# A nanobody against ribosomal protein uL29

The starting design is a 118-residue nanobody whose three CDR loops and adjoining framework lie along a helix of the target, large ribosomal subunit protein uL29 from Chloroflexota. All structures and outcomes here are computed, not measured.

Target: MRAKEVREMSLEKAEETLEDAREAFFKLRFQFATGQLPDTSKLRTARREIARIATVVREMERAQEVSK

Starting nanobody: QVQLVESGGGLVQAGGSLRLSCAASGSTAGLYLMGWYRQAPGKQRDFLAVISKRGSADYADSVKGRFTISRDNAKNTAYLQMNSLKVEDTAVYYCAAGVVGREILVYWGQGTQVTVSS

This is the structural model for those sequences.
Amino acid sequence: MRAKEVREMSLEKAEETLEDAREAFFKLRFQFATGQLPDTSKLRTARREIARIATVVREMERAQEVSK
Amino acid sequence: QVQLVESGGGLVQAGGSLRLSCAASGSTAGLYLMGWYRQAPGKQRDFLAVISKRGSADYADSVKGRFTISRDNAKNTAYLQMNSLKVEDTAVYYCAAGVVGREILVYWGQGTQVTVSS
């Protein structure tokens, strides 16, 4: 998911999107721990996705605080 | 410490259905992931399905559309509904649970036999 797509969301939707990304990462970690993840590059991709979304959510939270 | 007990295995004819249960007990507060695996004689253990505490599920391609994972968080129990069973589904079915922290801790049940006859 691209950063501009996240910026176009409401803060509530962006936070939900971040939680969905974290959950997807938990599932990949579980598959890895049980020996059932043949493509381990998915872990790095999922970690990067979380970081990208989290950065945008933090920016949106800061923008909301400034406008109050 | 989490203990997992599977139930619901047995003998079923091809085309039939079976529902497996996995009850978790012990220190279940951090039990975020529950999943089902199977192992046929002489084969490696295969992933089937996983479900999160929020109810989000993923499936192996081989069972998608035939198997459904669900969970009851109040009972700390996961279920596997297996429909349109085939002889090749014959295996020992294992429940697994994951506690998420800095590392993920995986707990395994003892397994329940599912035998599909033609």
């Amino acid at each position: 998911m691209r950063a501009k797509e996240v910026r176009e969301m409401s803060l509530e939707k962006a936070e939900e999107t971040l939680e969905d990304a974290r959950e997807a990462f938990f599932k990949l970690r579980f598959q890895f721990a049980t020996g059932q993840l043949p493509d381990t590059s998915k872990l790095r991709t999922a970690r990067r996705e979380i970081a990208r979304i989290a950065t945008v959510v933090r920016e949106m939270e800061r923008a909301q605080e400034v406008s109050k | 410490q989490v203990q997992l007990v599977e139930s619901g295995g047995g003998l079923v004819q091809a085309g039939g259905s079976l529902r497996l249960s996995c009850a978790a007990s012990g220190s279940t507060a951090g039990l975020y992931l529950m999943g089902w695996y199977r192992q046929a004689p002489g084969k490696q253990r295969d992933f089937l399905a996983v479900i999160s505490k929020r109810g989000s599920a993923d499936y192996a391609d081989s069972v998608k559309g035939r198997f459904t994972i669900s969970r009851d968080n109040a009972k700390n129990t996961a279920y596997l509904q297996m429909n349109s069973l085939k002889v090749e589904d014959t295996a020992v079915y294992y429940c697994a649970a994951g506690v998420v922290g800095r590392e993920i801790l995986v707990y395994w049940g003892q397994g329940t036999q599912v035998t599909v006859s033609s």

Numbering runs sequentially along each chain, not by an antibody scheme. CDR2 faces the target's charged D20, E23 and K27. CDR1 and CDR3 cover target F26 and F30, and the framework reaches target T34 and Q36. Each step makes substitutions in the template, the best design so far.

## CDR1 and CDR2 along the helix

Q: What do S52R and R54D in CDR2 do?

A: Predicted affinity decreases, and the template stays. Binder S52 hydrogen-bonds to target E23, while R54 forms salt bridges with target D20 and E23. The variant has no reliable pose. Charge repulsion at 54 or crowding at 52 could be responsible.

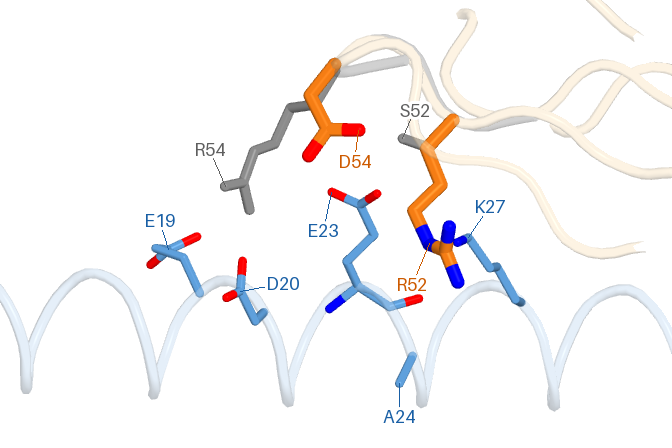
S52R and R54D overlaid on the template's pose near target E19, D20, E23 and K27, with old side chains gray, new ones orange and target residues blue. Throughout, dashed lines are the polar contacts of just the one model drawn; the discussion ignores those that don't recur across predictions.

Q: How do L33V in CDR1 and A57G in CDR2 fare?

A: They are predicted to be tolerated, without gain, and are not kept. The shorter valine retains target F26 and F30 but loses K27, and binder Y32 loses its hydrogen bond to target E23. Position 57 only grazes the target either way.

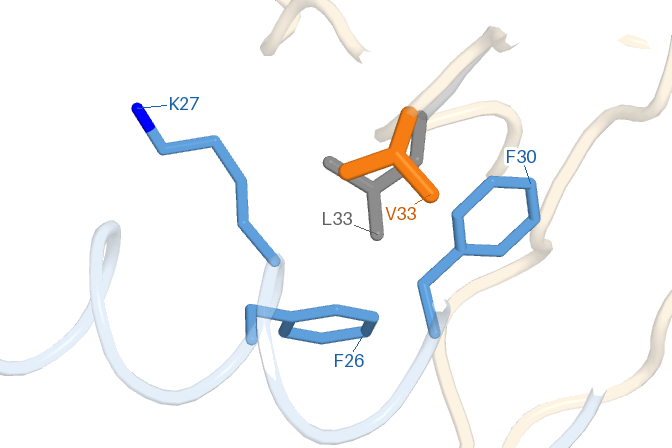
L33V beside target F26, K27 and F30.

Q: What about A29S in CDR1?

A: Predicted affinity is essentially unchanged, so the template stays. Neither side chain makes lasting contact with the target.

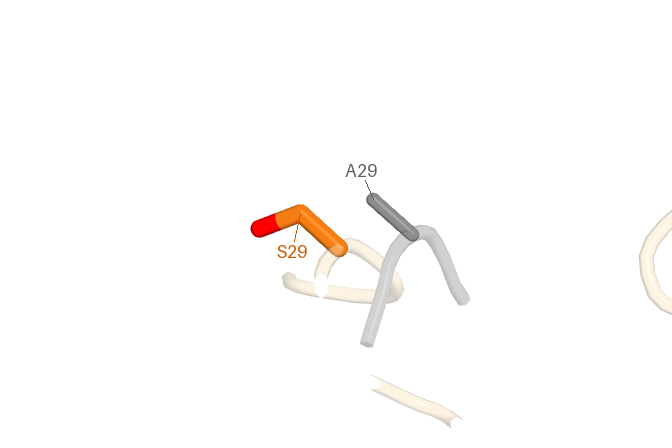
A29S, with no target residue close enough to draw.

Q: What follows from Y32W, G35S, S52A and A57R across CDR1 and CDR2?

A: The variant outperforms in silico and becomes the template. W32 keeps tyrosine's contacts with target E23 and F26, and S35 packs against target F30. A52 gives up a hydrogen bond but rests against target E23 and K27, while R57 stays peripheral. Binder R54 trades its salt bridge to target E23 for a backbone hydrogen bond. No single substitution can be credited.

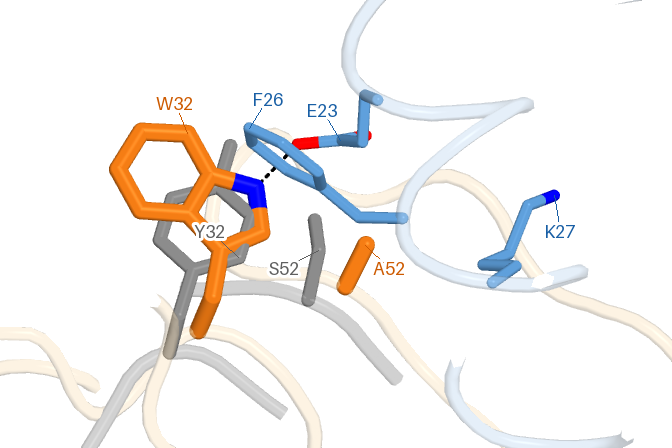
Y32W and S52A near target E23, F26 and K27.

Q: What happens with S35G, a reversion in CDR1?

A: Predicted affinity increases, and this becomes the template. Position 35 all but loses contact with target F30, while binder K53 gains a backbone hydrogen bond to target E23. Glycine may let the nanobody settle better, a reminder that an extra contact need not help.

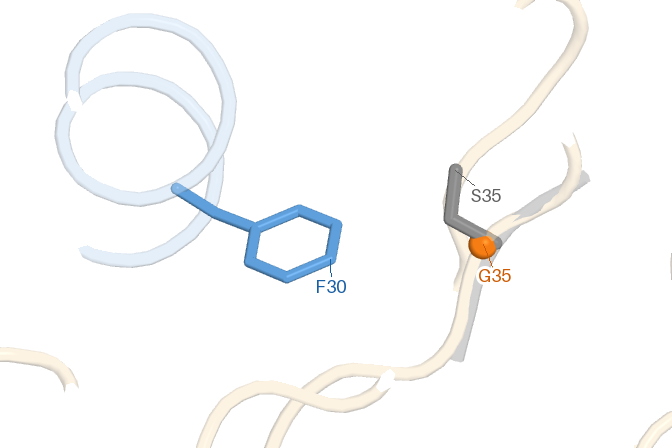
S35G beside target F30.

## CDR3 and its neighbors at the aromatic patch

Q: What is the effect of A52F in CDR2 with G98A in CDR3?

A: The pair is predicted to be severely damaging and is dropped. A52 sits against target E23 and K27, where a phenyl ring may not fit, and G98 skims target F30. Without a dependable pose, the cause remains uncertain.

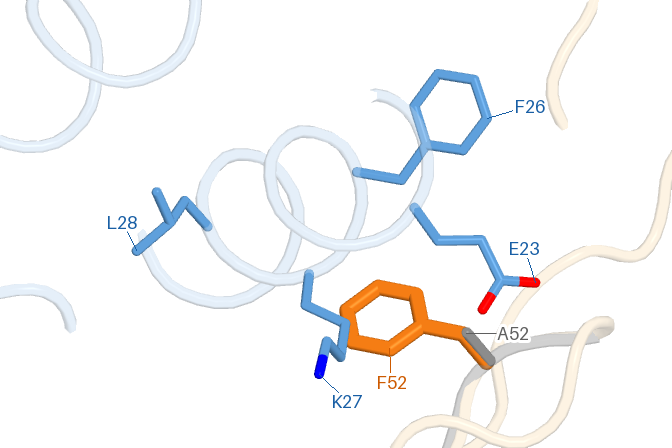
A52F overlaid on the template's pose near target E23, F26, K27 and L28.

Q: How do K53Y and R57K in CDR2 combine with G101N and V106W in CDR3?

A: Predicted affinity decreases sharply, and the template stays. K53 bonds to target E23 through the backbone, R57 and G101 are marginal, and V106 packs against target F30 and T34. Tryptophan might crowd that spot, but no clear pose emerges to show it.

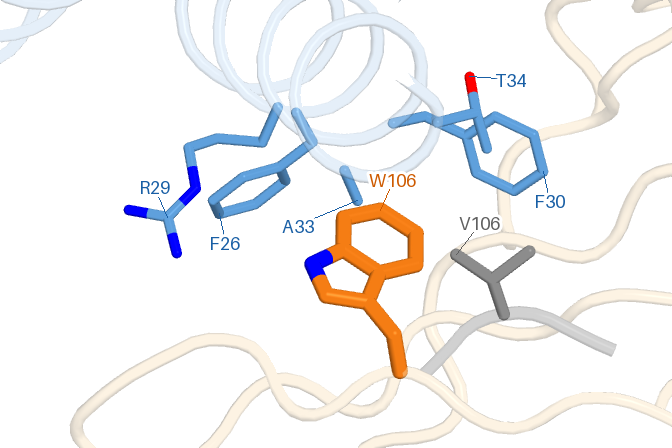
V106W near target F26, R29, F30, A33 and T34.

Q: What do R54G in CDR2 and I104T in CDR3 do?

A: They are computed to be highly unfavorable and are discarded. Glycine cannot replace R54's salt bridge to target D20, and threonine offers less nonpolar surface than I104 presents to target R29 and F30. Either could explain the absence of a settled pose.

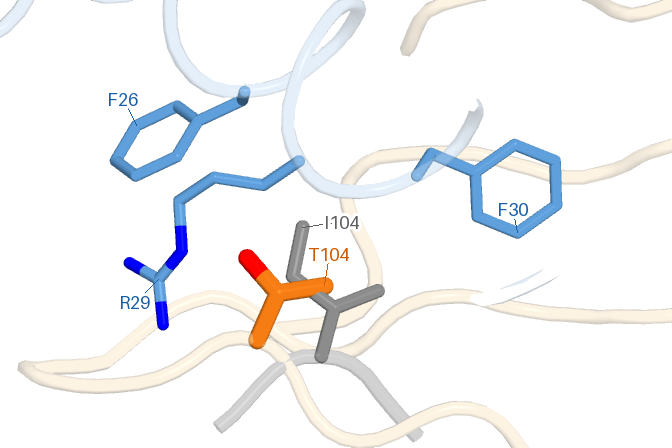
I104T near target F26, R29 and F30.

Q: What about L33H in CDR1 with V100T, I104L and V106T in CDR3?

A: This set underperforms badly in silico and is not kept. All four original side chains pack against target F26, F30 or both. Three become more polar, which plausibly suits aromatic rings poorly, though the variant's pose is unresolved.

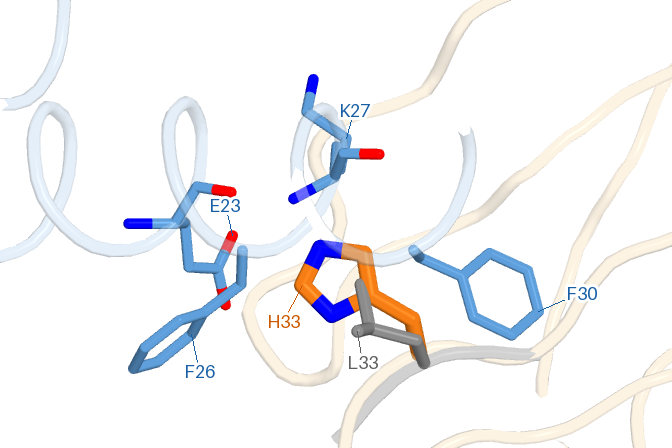
L33H overlaid on the template's pose near target E23, F26, K27 and F30.

## CDR2 at the charged patch

Q: What does S56T do alone?

A: It is predicted to be very damaging, and the template stays. S56 hydrogen-bonds to target E23 and K27. Threonine keeps the hydroxyl, yet yields no reliable pose. Its added methyl group may prevent the geometry those bonds need.

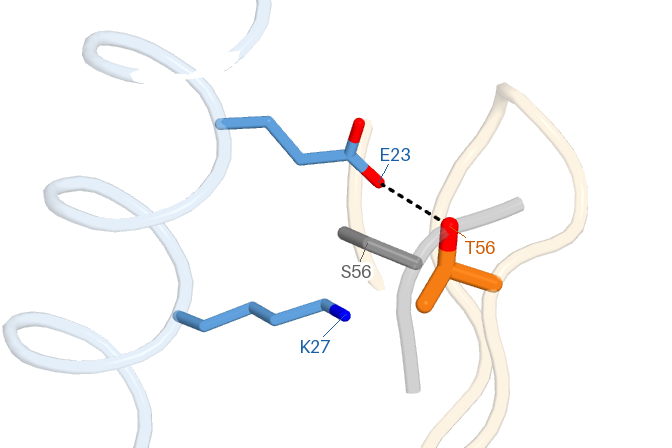
S56T beside target E23 and K27.

Q: And R54E alone?

A: Predicted affinity decreases steeply, so R54 stays. Arginine lies against target E19 and E23 and pairs with D20, whereas the glutamate variant finds no convincing pose. Every tested replacement here removes the positive charge and fares worse, suggesting that this acidic patch needs a cation.

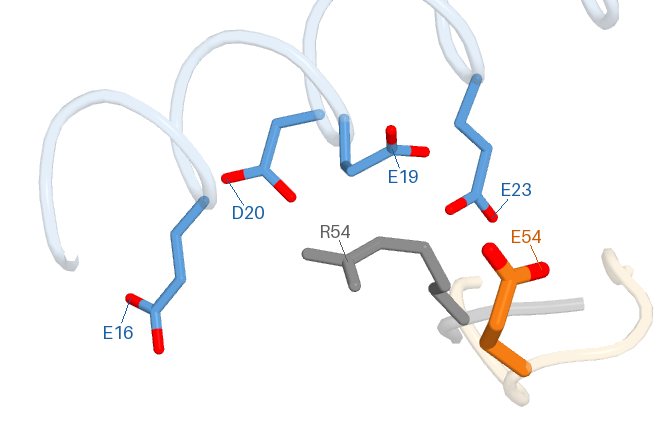
R54E near target E16, E19, D20 and E23.

## Around target F30 and E23

Q: How does G35H in CDR1 fare with G101D, I104Y and V106I in CDR3?

A: The combination is computed to be strongly unfavorable and is dropped. G35 and G101 lightly brush target F30 and R29, respectively, while I104 and V106 pack against F30. Every substitution adds bulk, so crowding is plausible, but no trustworthy pose confirms it.

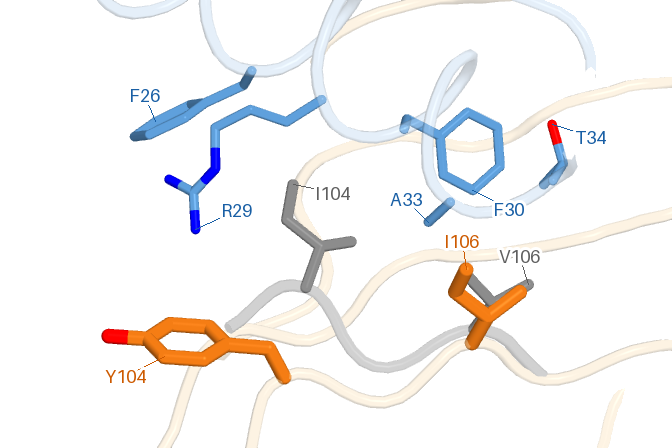
I104Y and V106I overlaid on the template's pose near target F26, R29, F30, A33 and T34.

Q: What comes of K53R in CDR2 with V106F in CDR3?

A: The variant underperforms by a wide margin in silico, leaving the template in place. Arginine could in principle retain K53's backbone bond to target E23. Suspicion therefore leans toward phenylalanine in valine's space by target F30 and T34, although the pose is undetermined.

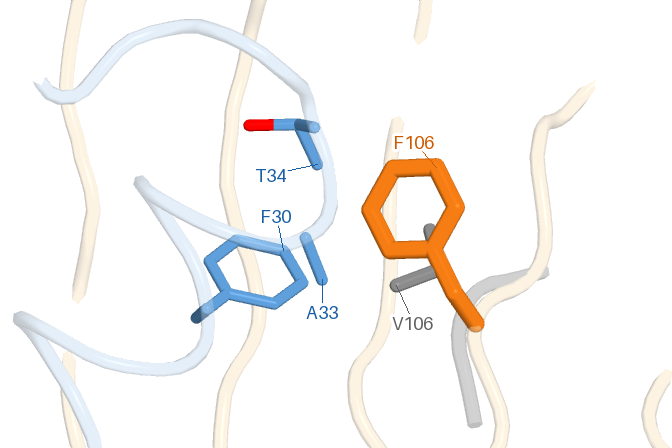
V106F overlaid on the template's pose near target F30, A33 and T34.

Q: What do A96E and G98Q in CDR3 do?

A: They are predicted to be heavily damaging and are discarded. A96 packs against target F30, and G98 lies at its edge. No firm pose results, perhaps because burying charged or polar groups against that ring is costly.

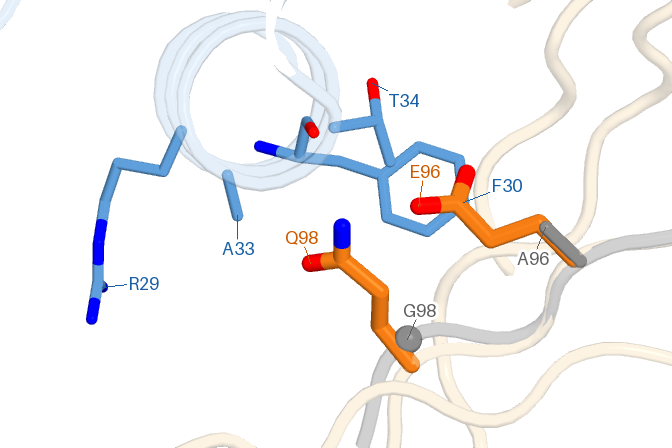
A96E and G98Q overlaid on the template's pose near target R29, F30, A33 and T34.

Q: What happens with A52S, a reversion in CDR2?

A: Predicted affinity decreases greatly, and alanine stays. A52 rests against target E23 and K27, while the serine variant lacks a credible pose. Serine hydrogen-bonded to target E23 in the starting design, so contacts alone do not explain this. Its effect may depend on the surrounding residues.

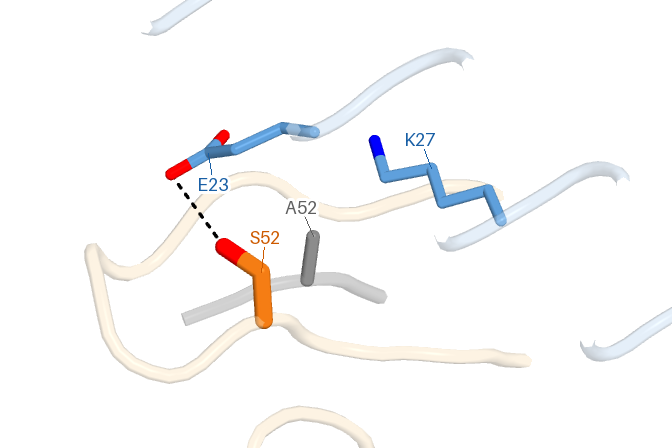
A52S beside target E23 and K27.

Q: What is the effect of W32Y in CDR1 with G98L in CDR3?

A: The pair is predicted to be advantageous and becomes the template. Y32 preserves tryptophan's contacts with target E23 and F26. Where glycine hardly reached target F30, L98 packs against F26, R29 and F30, plausibly filling a nonpolar gap, though its effect is not isolated.

Binder R54 regains its bonds to target E19's backbone and E23's side chain, and V106 reaches target A33. Binder V50 and A52 lose target K27, and K53 loses its backbone bond.

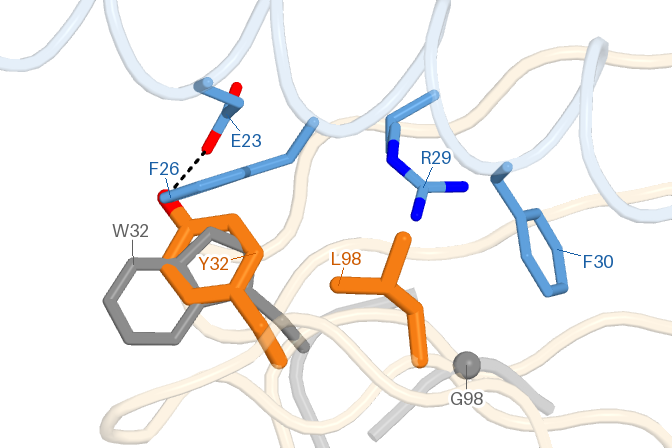
W32Y and G98L near target E23, F26, R29 and F30.

Q: What does A52H in CDR2 do?

A: It is computed to be markedly unfavorable and is not kept. Histidine still packs against target E23, but binder Y32 loses its contacts with that residue and L98 loses target F26. The larger ring appears to shift its neighbors.

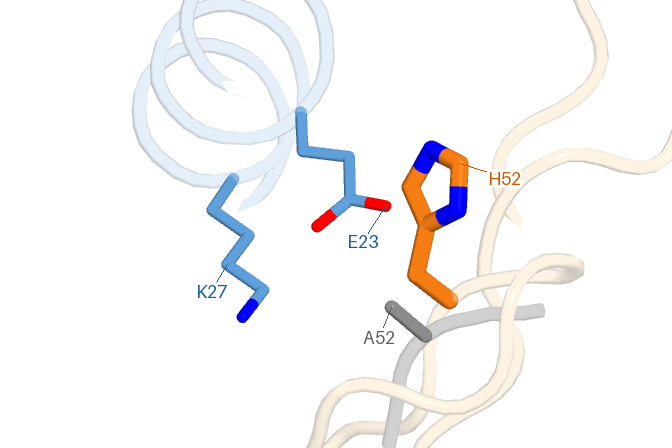
A52H beside target E23 and K27.

## What this target wants

The best design overall carries S52A, A57R and G98L. It far outperforms the start in silico, although its modelled interface is only moderately certain.

Final nanobody: QVQLVESGGGLVQAGGSLRLSCAASGSTAGLYLMGWYRQAPGKQRDFLAVIAKRGSRDYADSVKGRFTISRDNAKNTAYLQMNSLKVEDTAVYYCAALVVGREILVYWGQGTQVTVSS

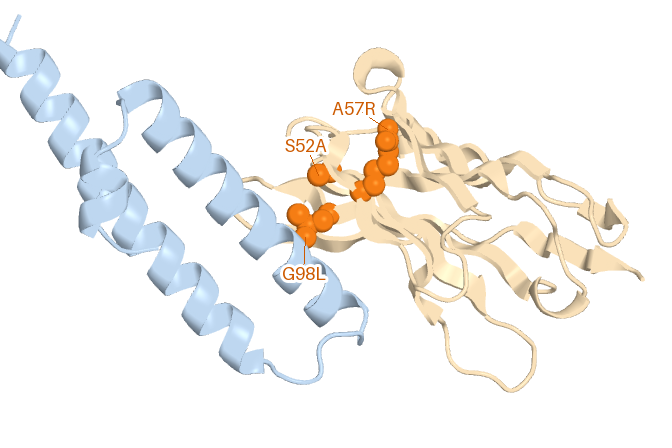
The final complex, with the target pale blue, the nanobody pale orange and side chains that differ from the start as orange spheres.

At the target's charged patch, the predictions favor binder R54 for the acidic residues, a compact A52, and S56 for hydrogen bonds to target E23 and K27. Binder Y32 bonds to target E23, and D58 pairs with target K27.

Over target F26 and F30, they favor nonpolar side chains: binder L33, A96, L98, V100, I104 and V106, with glycine at 35. Framework Y37, R45, F47 and W108 hold target T34 and Q36, though they were never varied.

The predictions argue against an acid at binder position 54, a ring at 52 and even threonine at 56. Polar groups facing the target's phenylalanines and extra bulk at binder 104 or 106 also look risky, but that evidence comes only from combined substitutions.